# Reading a minibinder interface on a DUF5648 protein

A glutamine on one loop of the target meets side chains from both the first and second helices of a 68-residue minibinder. The target is a DUF5648 domain-containing protein from Lyophyllaceae. Every structure and binding effect described here is computed, not measured.

Target sequence: MKFSQILTASLFAASTVLALPQGENVQRDVEARATCPEQRRAVPWYRAYNPQAVDHFYTTDQAEFNNAVSNLGYNDEGIAALIFNQPQRGTVAFYRDFNSQRIDHFYTTDLQESNNAIQNDGYTSEGITGWIYPDSSCRGTVPLYRLFNPTGFDHFYTTNANERNSAVQDGYNDEGIAGYVIPFRVQ

Starting binder: MTDKLRVVLKKAIFRLLMENGFTAEEVAEGVKIGLEAVEAEGGVKSDAELEEAAKKFEALAKREAAQQ

Predicted structure:
């Protein structure tokens, strides 16, 4: 019951709070300025991990995140990336799907992949977690790597190449790039 | 028991306890105890044995939830 309630409660984050000021001209993509939407509108995409459920969970919704950490056994792992909580020019929807039998959150920009997971792999749609870039054309963005552990039935997402490499050593299969996001710098 | 079956069982116990209203702290302890009990009985070696173990945990979780 409590777990069910949390999983159905937050199909869309309502926050439009700008997450980080970023310097203009953060990066030049092959020496041309990008015309992409203003990245200051990106907000934190939080990451949490529950070692008992063996599940990574991501959201821009602070209330959803705080409940997972306070009441559902998730450990706060900070900000995985900055993404948009509203559609932005050049971005695509980043869908969230949940498998309640295996306890896995799955994120993809590919609607056909999401529909296939729902129809064939026991996932239920949890809507759009945010909007992200589909390719590397926008300056100031980095790959969001996707990994999957078939033993643990856990999808894991990170912009940190060292984390990706460690996850592979821990039995995660590298599934490539889920999309491109604004990096969050940790002090 | 294989690492895969251990994780599948761990997730099943977690889900069953959460669905029956236990706190996250109680669930973490229950997962630990439940895995230890299954290991003490020789572990599970198949999906069929895992399903049987999960049924036993479901019955126990419902009984414990009803007693609070």
């Amino acid at each position: 019951m409590k777990f069910s309630q949390i999983l159905t409660a937050s199909l869309f984050a309502a926050s439009t709070v700008l997450a980080l000021p970023q310097g203009e001209n953060v990066q030049r993509d092959v020496e041309a300025r990008a015309t992409c939407p203003e990245q200051r509108r990106a907000v934190p995409w939080y990451r949490a991990y529950n070692p008992q459920a063996v599940d990574h969970f991501y959201t821009t919704d602070q209330a959803e995140f705080n409940n997972a950490v306070s009441n559902l056994g998730y450990n706060d792992e900070g900000i995985a990336a900055l993404i948009f909580n509203q559609p932005q020019r050049g971005t695509v929807a980043f869908y969230r799907d949940f498998n309640s039998q295996r306890i896995d959150h799955f994120y993809t920009t590919d609607l056909q992949e999401s529909n296939n997971a729902i129809q064939n792999d026991g996932y239920t749609s949890e809507g759009i977690t945010g909007w992200i870039y589909p390719d590397s054309s926008c300056r100031g963005t980095v790959p969001l790597y996707r990994l999957f552990n078939p033993t643990g039935f856990d999808h894991f997402y990170t912009t940190n190449a060292n984390e990706r490499n460690s996850a592979v050593q821990d039995g995660y299969n590298d599934e490539g790039i889920a999309g491109y996001v604004i990096p969050f710098r940790v002090q | 028991m294989t690492d895969k079956l251990r994780v599948v069982l761990k997730k099943a116990i977690f889900r069953l306890l959460m669905e029956n209203g236990f706190t996250a702290e109680e669930v973490a302890e229950g997962v630990k105890i439940g895995l230890e009990a299954v290991e003490a009985e020789g572990g599970v070696k198949s999906d069929a044995e895992l399903e049987e173990a999960a049924k036993k945990f479901e019955a126990l979780a419902k009984r414990e939830a009803a007693q609070q």

On the binder's first helix, K11 hydrogen-bonds to the target backbone at A53, V54, R102, I103, G152 and F153, while F14 rests against target N50, Q52, A53 and I103. Q52 is the loop glutamine. All substitutions are in the binder, and each mutant is made from and compared with the running best, initially the starting design.

## Around the Q52 loop

What does D3->E/A28->K/L35->K do?

Result: The mutant is predicted to impair binding and is set aside. Beforehand, A28 lies against target Q52, D3 grazes target T151, and L35 has no lasting target contact. The mutant cannot be placed reliably, so contacts do not reveal which substitution is responsible.

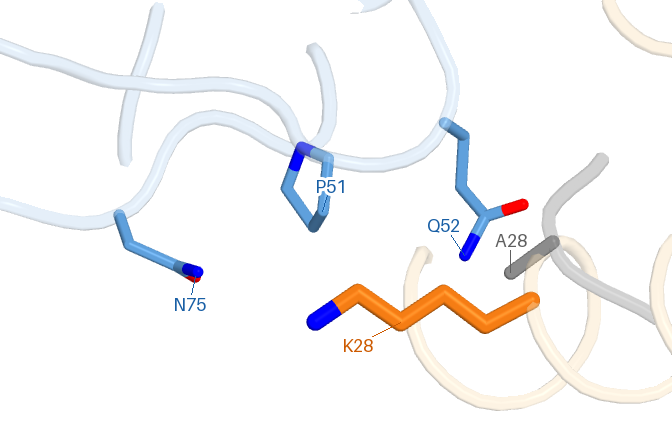
A28->K overlaid on the earlier pose near target P51, Q52 and N75, with the old side chain gray, the new one orange and target residues blue. Throughout, dashed lines are the polar contacts of just the one model drawn; some don't hold up in repeat predictions, and the text doesn't count them.

How does K10->R/F14->Y fare?

Result: The pair is computed to be favorable and becomes the running best. R10 trades lysine's hydrogen bond to the target's P51 backbone for one to Q52. Y14 keeps the ring against target Q52, A53 and I103 and, now bearing a hydroxyl, hydrogen-bonds to N50 and the L72 backbone. Either substitution could supply the gain.

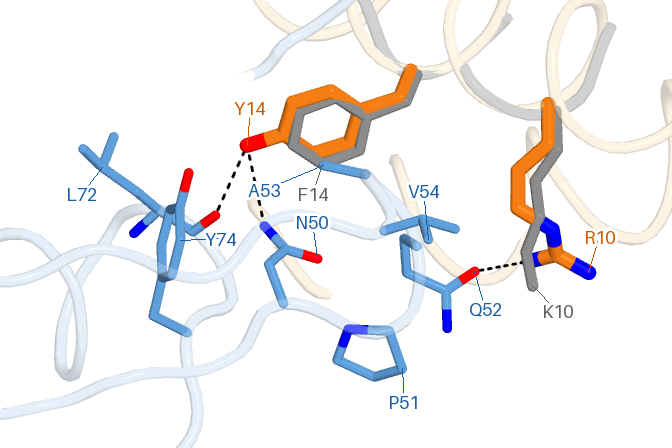
F14->Y and K10->R among target N50, P51, Q52, A53 and L72.

What about M18->L/A28->S?

Result: This mutant is predicted to impair binding greatly and is dropped. M18 had leaned on target L72 and A28 on target Q52, but no dependable pose emerges afterward. Leucine may lack methionine's reach, or serine may bring an unsatisfied hydroxyl.

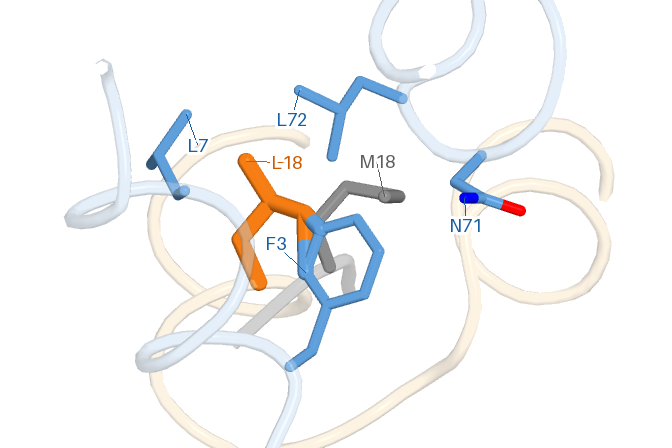
M18->L near target F3, L7, N71 and L72.

What follows from D3->N/R10->S/A24->F?

Result: The combination is computed to be strongly unfavorable, and the running best stands. Its placement is uncertain. Serine is probably too short for R10's hydrogen bond to target Q52, and phenylalanine might crowd target N71, L72 and G73, which A24 only brushes.

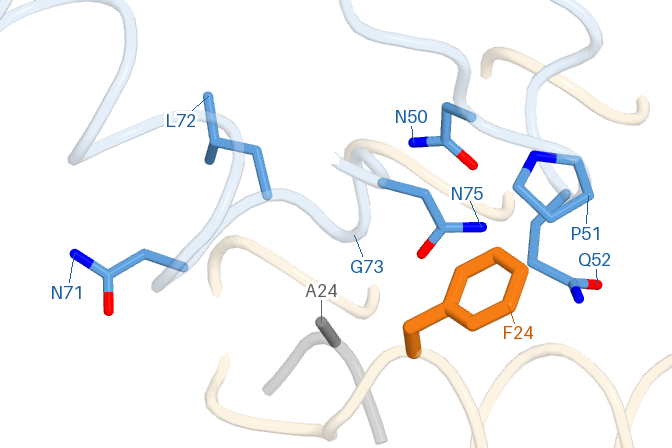
A24->F overlaid on the earlier pose beside target N71, L72 and G73.

And R10->K/V31->I?

Result: These substitutions are predicted to improve binding, and both carry forward. K10 recovers its hydrogen bond to the target's P51 backbone, while I31, a carbon larger than valine, turns a glancing contact with target Q52 into packing. Elsewhere, binder R15 gains a hydrogen bond to target Q101, and binder Y14 eases off Q52. Fuller packing at 31 plausibly helps, though it is not tested alone.

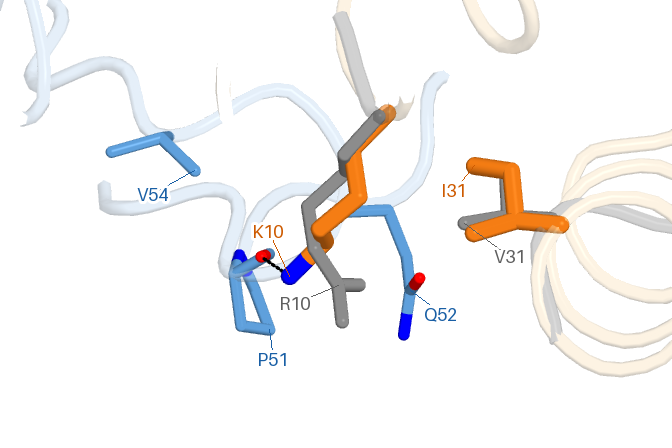
R10->K and V31->I with target P51, Q52 and V54.

## Along the T151 and Q101 loops

What happens with K4->H/V7->L/R15->V?

Result: The mutant is predicted to impair binding severely and is not kept. In the running best, K4 meets target T151, V7 sits against V54 and G152, and R15 hydrogen-bonds to Q101 while touching I103. With no trustworthy new pose, we can only suspect that leucine crowds its spot or that valine falls short of Q101.

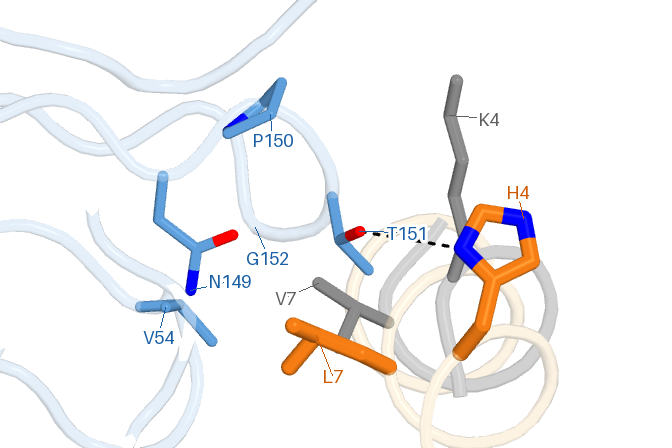
V7->L and K4->H near target V54, P150, T151 and G152.

How does D3->L/R15->M/I31->N compare?

Result: It is computed to be highly unfavorable, leaving the running best in place. No clear bound arrangement emerges. Methionine cannot donate R15's hydrogen bond to target Q101, and polar asparagine may pack less well than I31 on target Q52. D3 only skims target T151, but its replacement could also contribute.

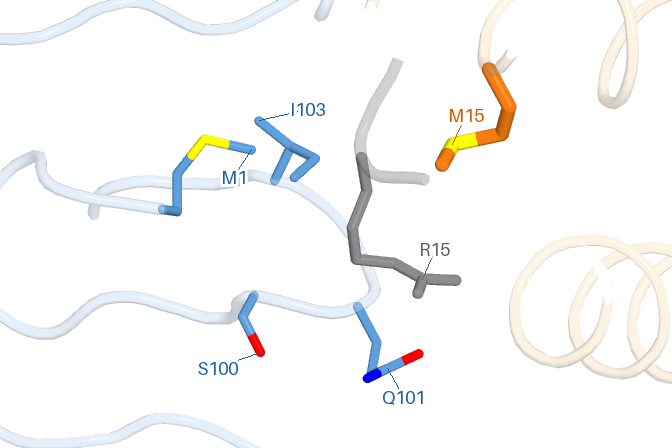
R15->M overlaid on the earlier pose by target M1, S100, Q101 and I103.

What would you expect of V8->E/A28->K?

Result: The pair is predicted to improve binding and gives the new running best. Where V8 hardly reaches target R102, the negatively charged E8 forms a salt bridge with it. K28 lies against target Q52 as alanine did, with a longer chain to offer. The credit cannot be divided, but K28, also present in the first mutant, is evidently acceptable here.

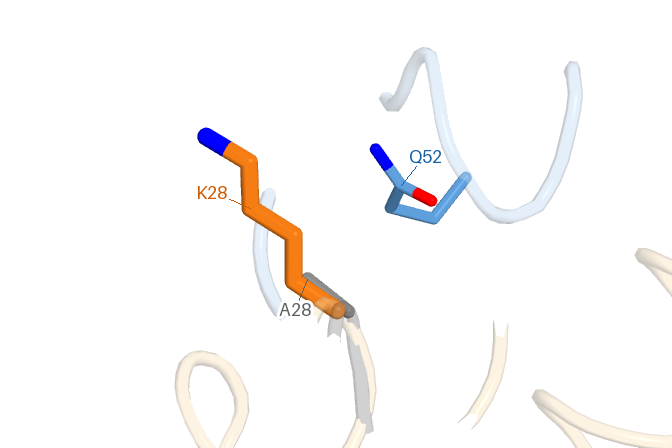
A28->K beside target Q52.

Where does K4->G/R15->Y land?

Result: This one is computed to be unfavorable and is left behind. G4 keeps a faint contact with target T151 but loses the one with P150. Y15 settles on target S100 and I103, whereas arginine lay on Q101, and binder K28 stops packing against target Q52. Those losses may matter, as may glycine's tendency to loosen a helix.

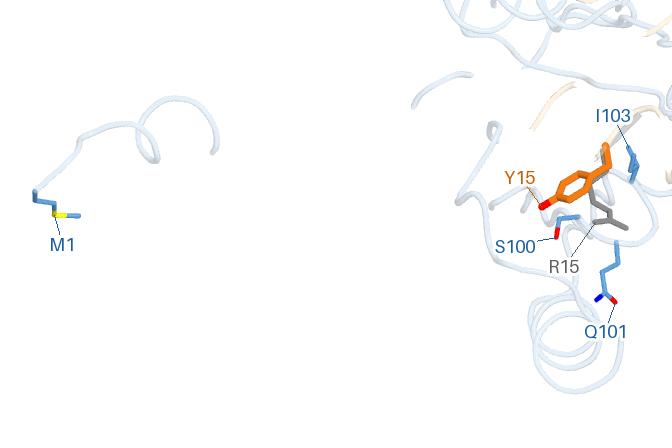
R15->Y with target M1, S100, Q101 and I103.

## The N50, A53 and I103 patch and its surroundings

What is the effect of Y14->Q/A24->V?

Result: The substitutions are predicted to impair binding sharply, and neither is retained. Y14 had covered target Q52, A53 and I103 and hydrogen-bonded to N50 and the L72 backbone, while A24 lightly touched N71, L72 and G73. The mutant's position is unresolved. Glutamine can hydrogen-bond but lacks a ring's broad face, a possible cause.

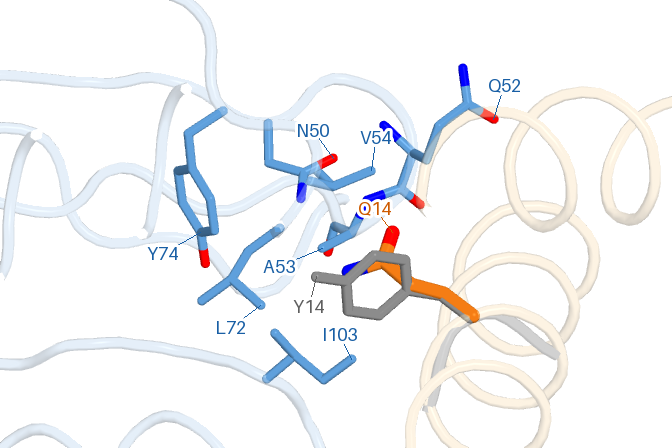
Y14->Q overlaid on the earlier pose among target N50, Q52, A53, L72 and I103.

What of K10->M/Y14->F/K28->P?

Result: The set is computed to be very unfavorable, so the running best holds. M10 loses the hydrogen bond to the target's P51 backbone, F14 keeps the ring packing without tyrosine's hydrogen bonds, and P28 scarcely meets target Q52. Binder V27 now rests on Q52, and binder V7 leaves target V54. Proline may also distort the second helix, though no single cause is isolated.

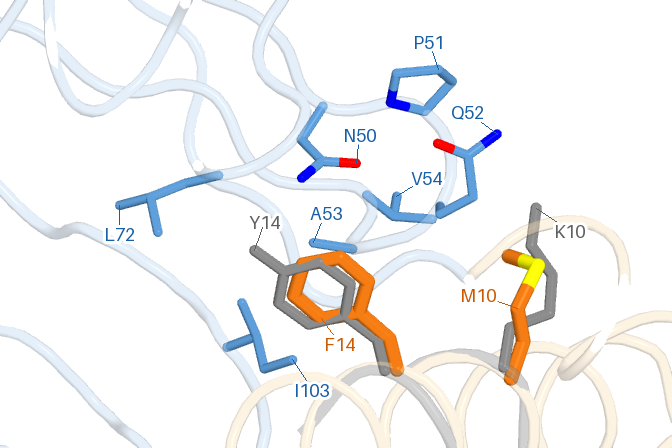
Y14->F and K10->M near target N50, P51, Q52, A53 and I103.

How does Y14->K, paired with K4->I, turn out?

Result: It is predicted to impair binding heavily and is discarded. No reliable complex is obtained. K4 had only fringe contacts with target P150 and T151, so the likelier cause is putting a charged, flexible chain where the ring covered the target's nonpolar A53 and I103.

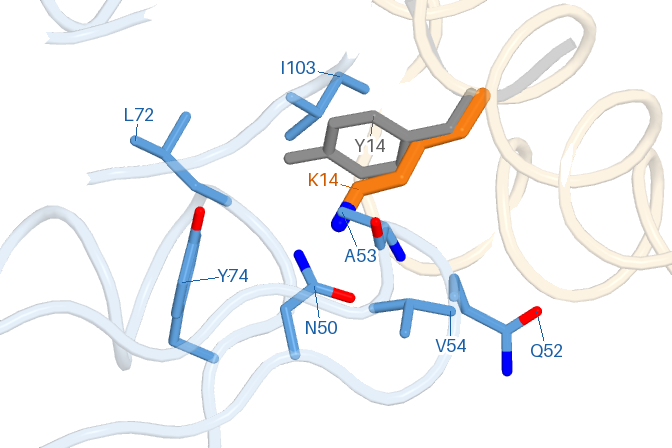
Y14->K overlaid on the earlier pose near target N50, Q52, A53 and I103.

And Y14->A/K28->T?

Result: This too is computed to be strongly unfavorable and is not adopted. The pose is undetermined, but alanine presumably leaves the ring's space over target A53 and I103 empty. Threonine, short and less suited to helices, may also replace K28 poorly at target Q52.

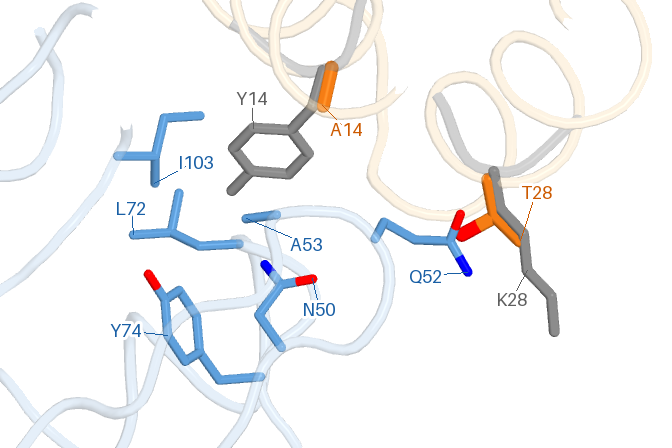
Y14->A and K28->T overlaid on the earlier pose by target N50, Q52, A53 and I103.

What comes of D3->E/K10->R/A40->R?

Result: Predicted binding is essentially unchanged, and the running best stays. E3 sits more closely against target T151, R10 exchanges the hydrogen bond to the target's P51 backbone for bonding and packing with Q52, and position 40 still has no steady partner. Lysine and arginine therefore look roughly interchangeable at 10.

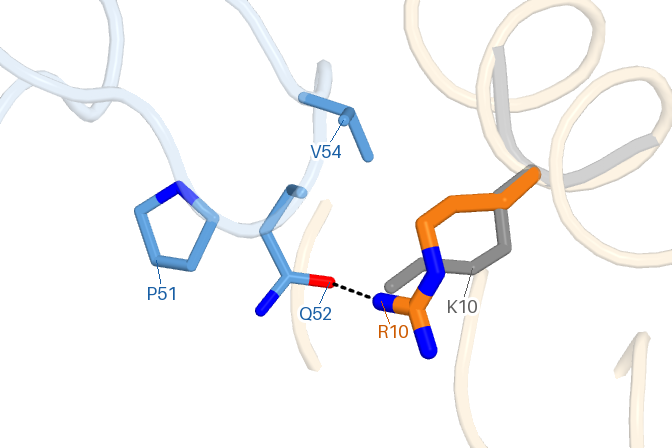
K10->R with target P51, Q52 and V54.

What does E8->V/Y14->F/L50->A bring?

Result: The mutant is predicted to improve binding and becomes the running best. V8 gives up the salt bridge to target R102. F14 gives up tyrosine's hydrogen bonds but packs against target F3, N50, Q52, A53 and I103. Binder K10 takes over from V7 against target V54, and binder position 50, on the third helix, has no lasting target contact before or after. The contacts do not readily explain the gain, but the lost polar bonds appear dispensable.

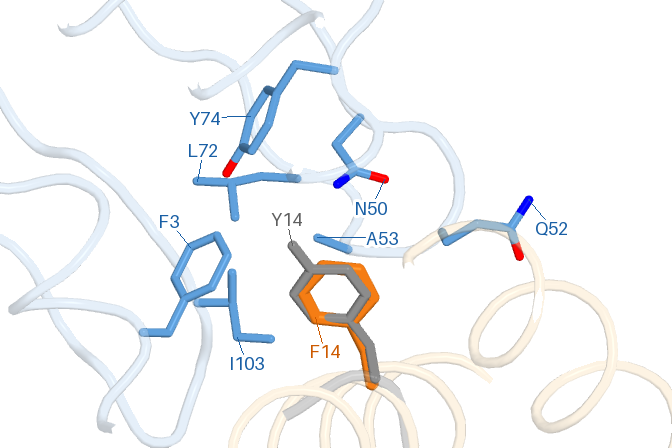
Y14->F among target F3, N50, Q52, A53 and I103.

## The whole interface

That mutant is the best of the series. It differs from the start by A28->K/V31->I/L50->A, which together are computed to be strongly favorable.

Final binder: MTDKLRVVLKKAIFRLLMENGFTAEEVKEGIKIGLEAVEAEGGVKSDAEAEEAAKKFEALAKREAAQQ

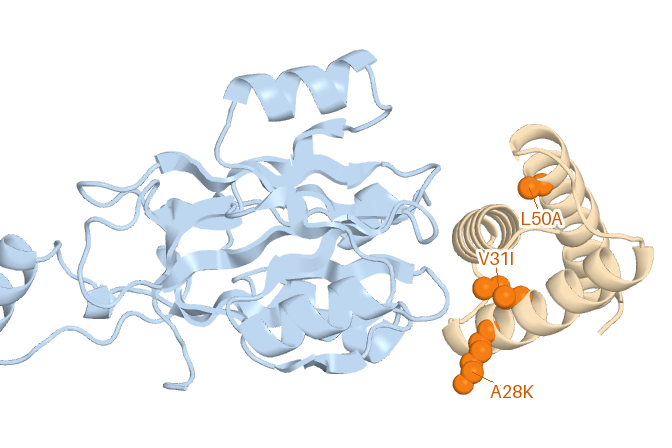
The final complex, with the target pale blue, the binder pale orange and side chains that differ from the start as orange spheres.

On the binder's first helix, the predictions favor an aromatic ring at 14, phenylalanine or tyrosine, over target A53 and I103. They favor lysine or arginine at 10, hydrogen-bonding to target P51 or Q52, and arginine at 15 beside target Q101. Binder K11 looks like an anchor to the target backbone, although no mutant tests it. The best design also sets methionine at 18 against target L72, and lysine at 28 and isoleucine at 31 against target Q52. A salt bridge from binder position 8 seems optional.

The predictions disfavor mutants that remove the ring at 14, take the long basic side chain from 10 or 15, enlarge A24, or put glycine at 4 or proline at 28. Each of these changes comes with other substitutions, so each warning remains an inference.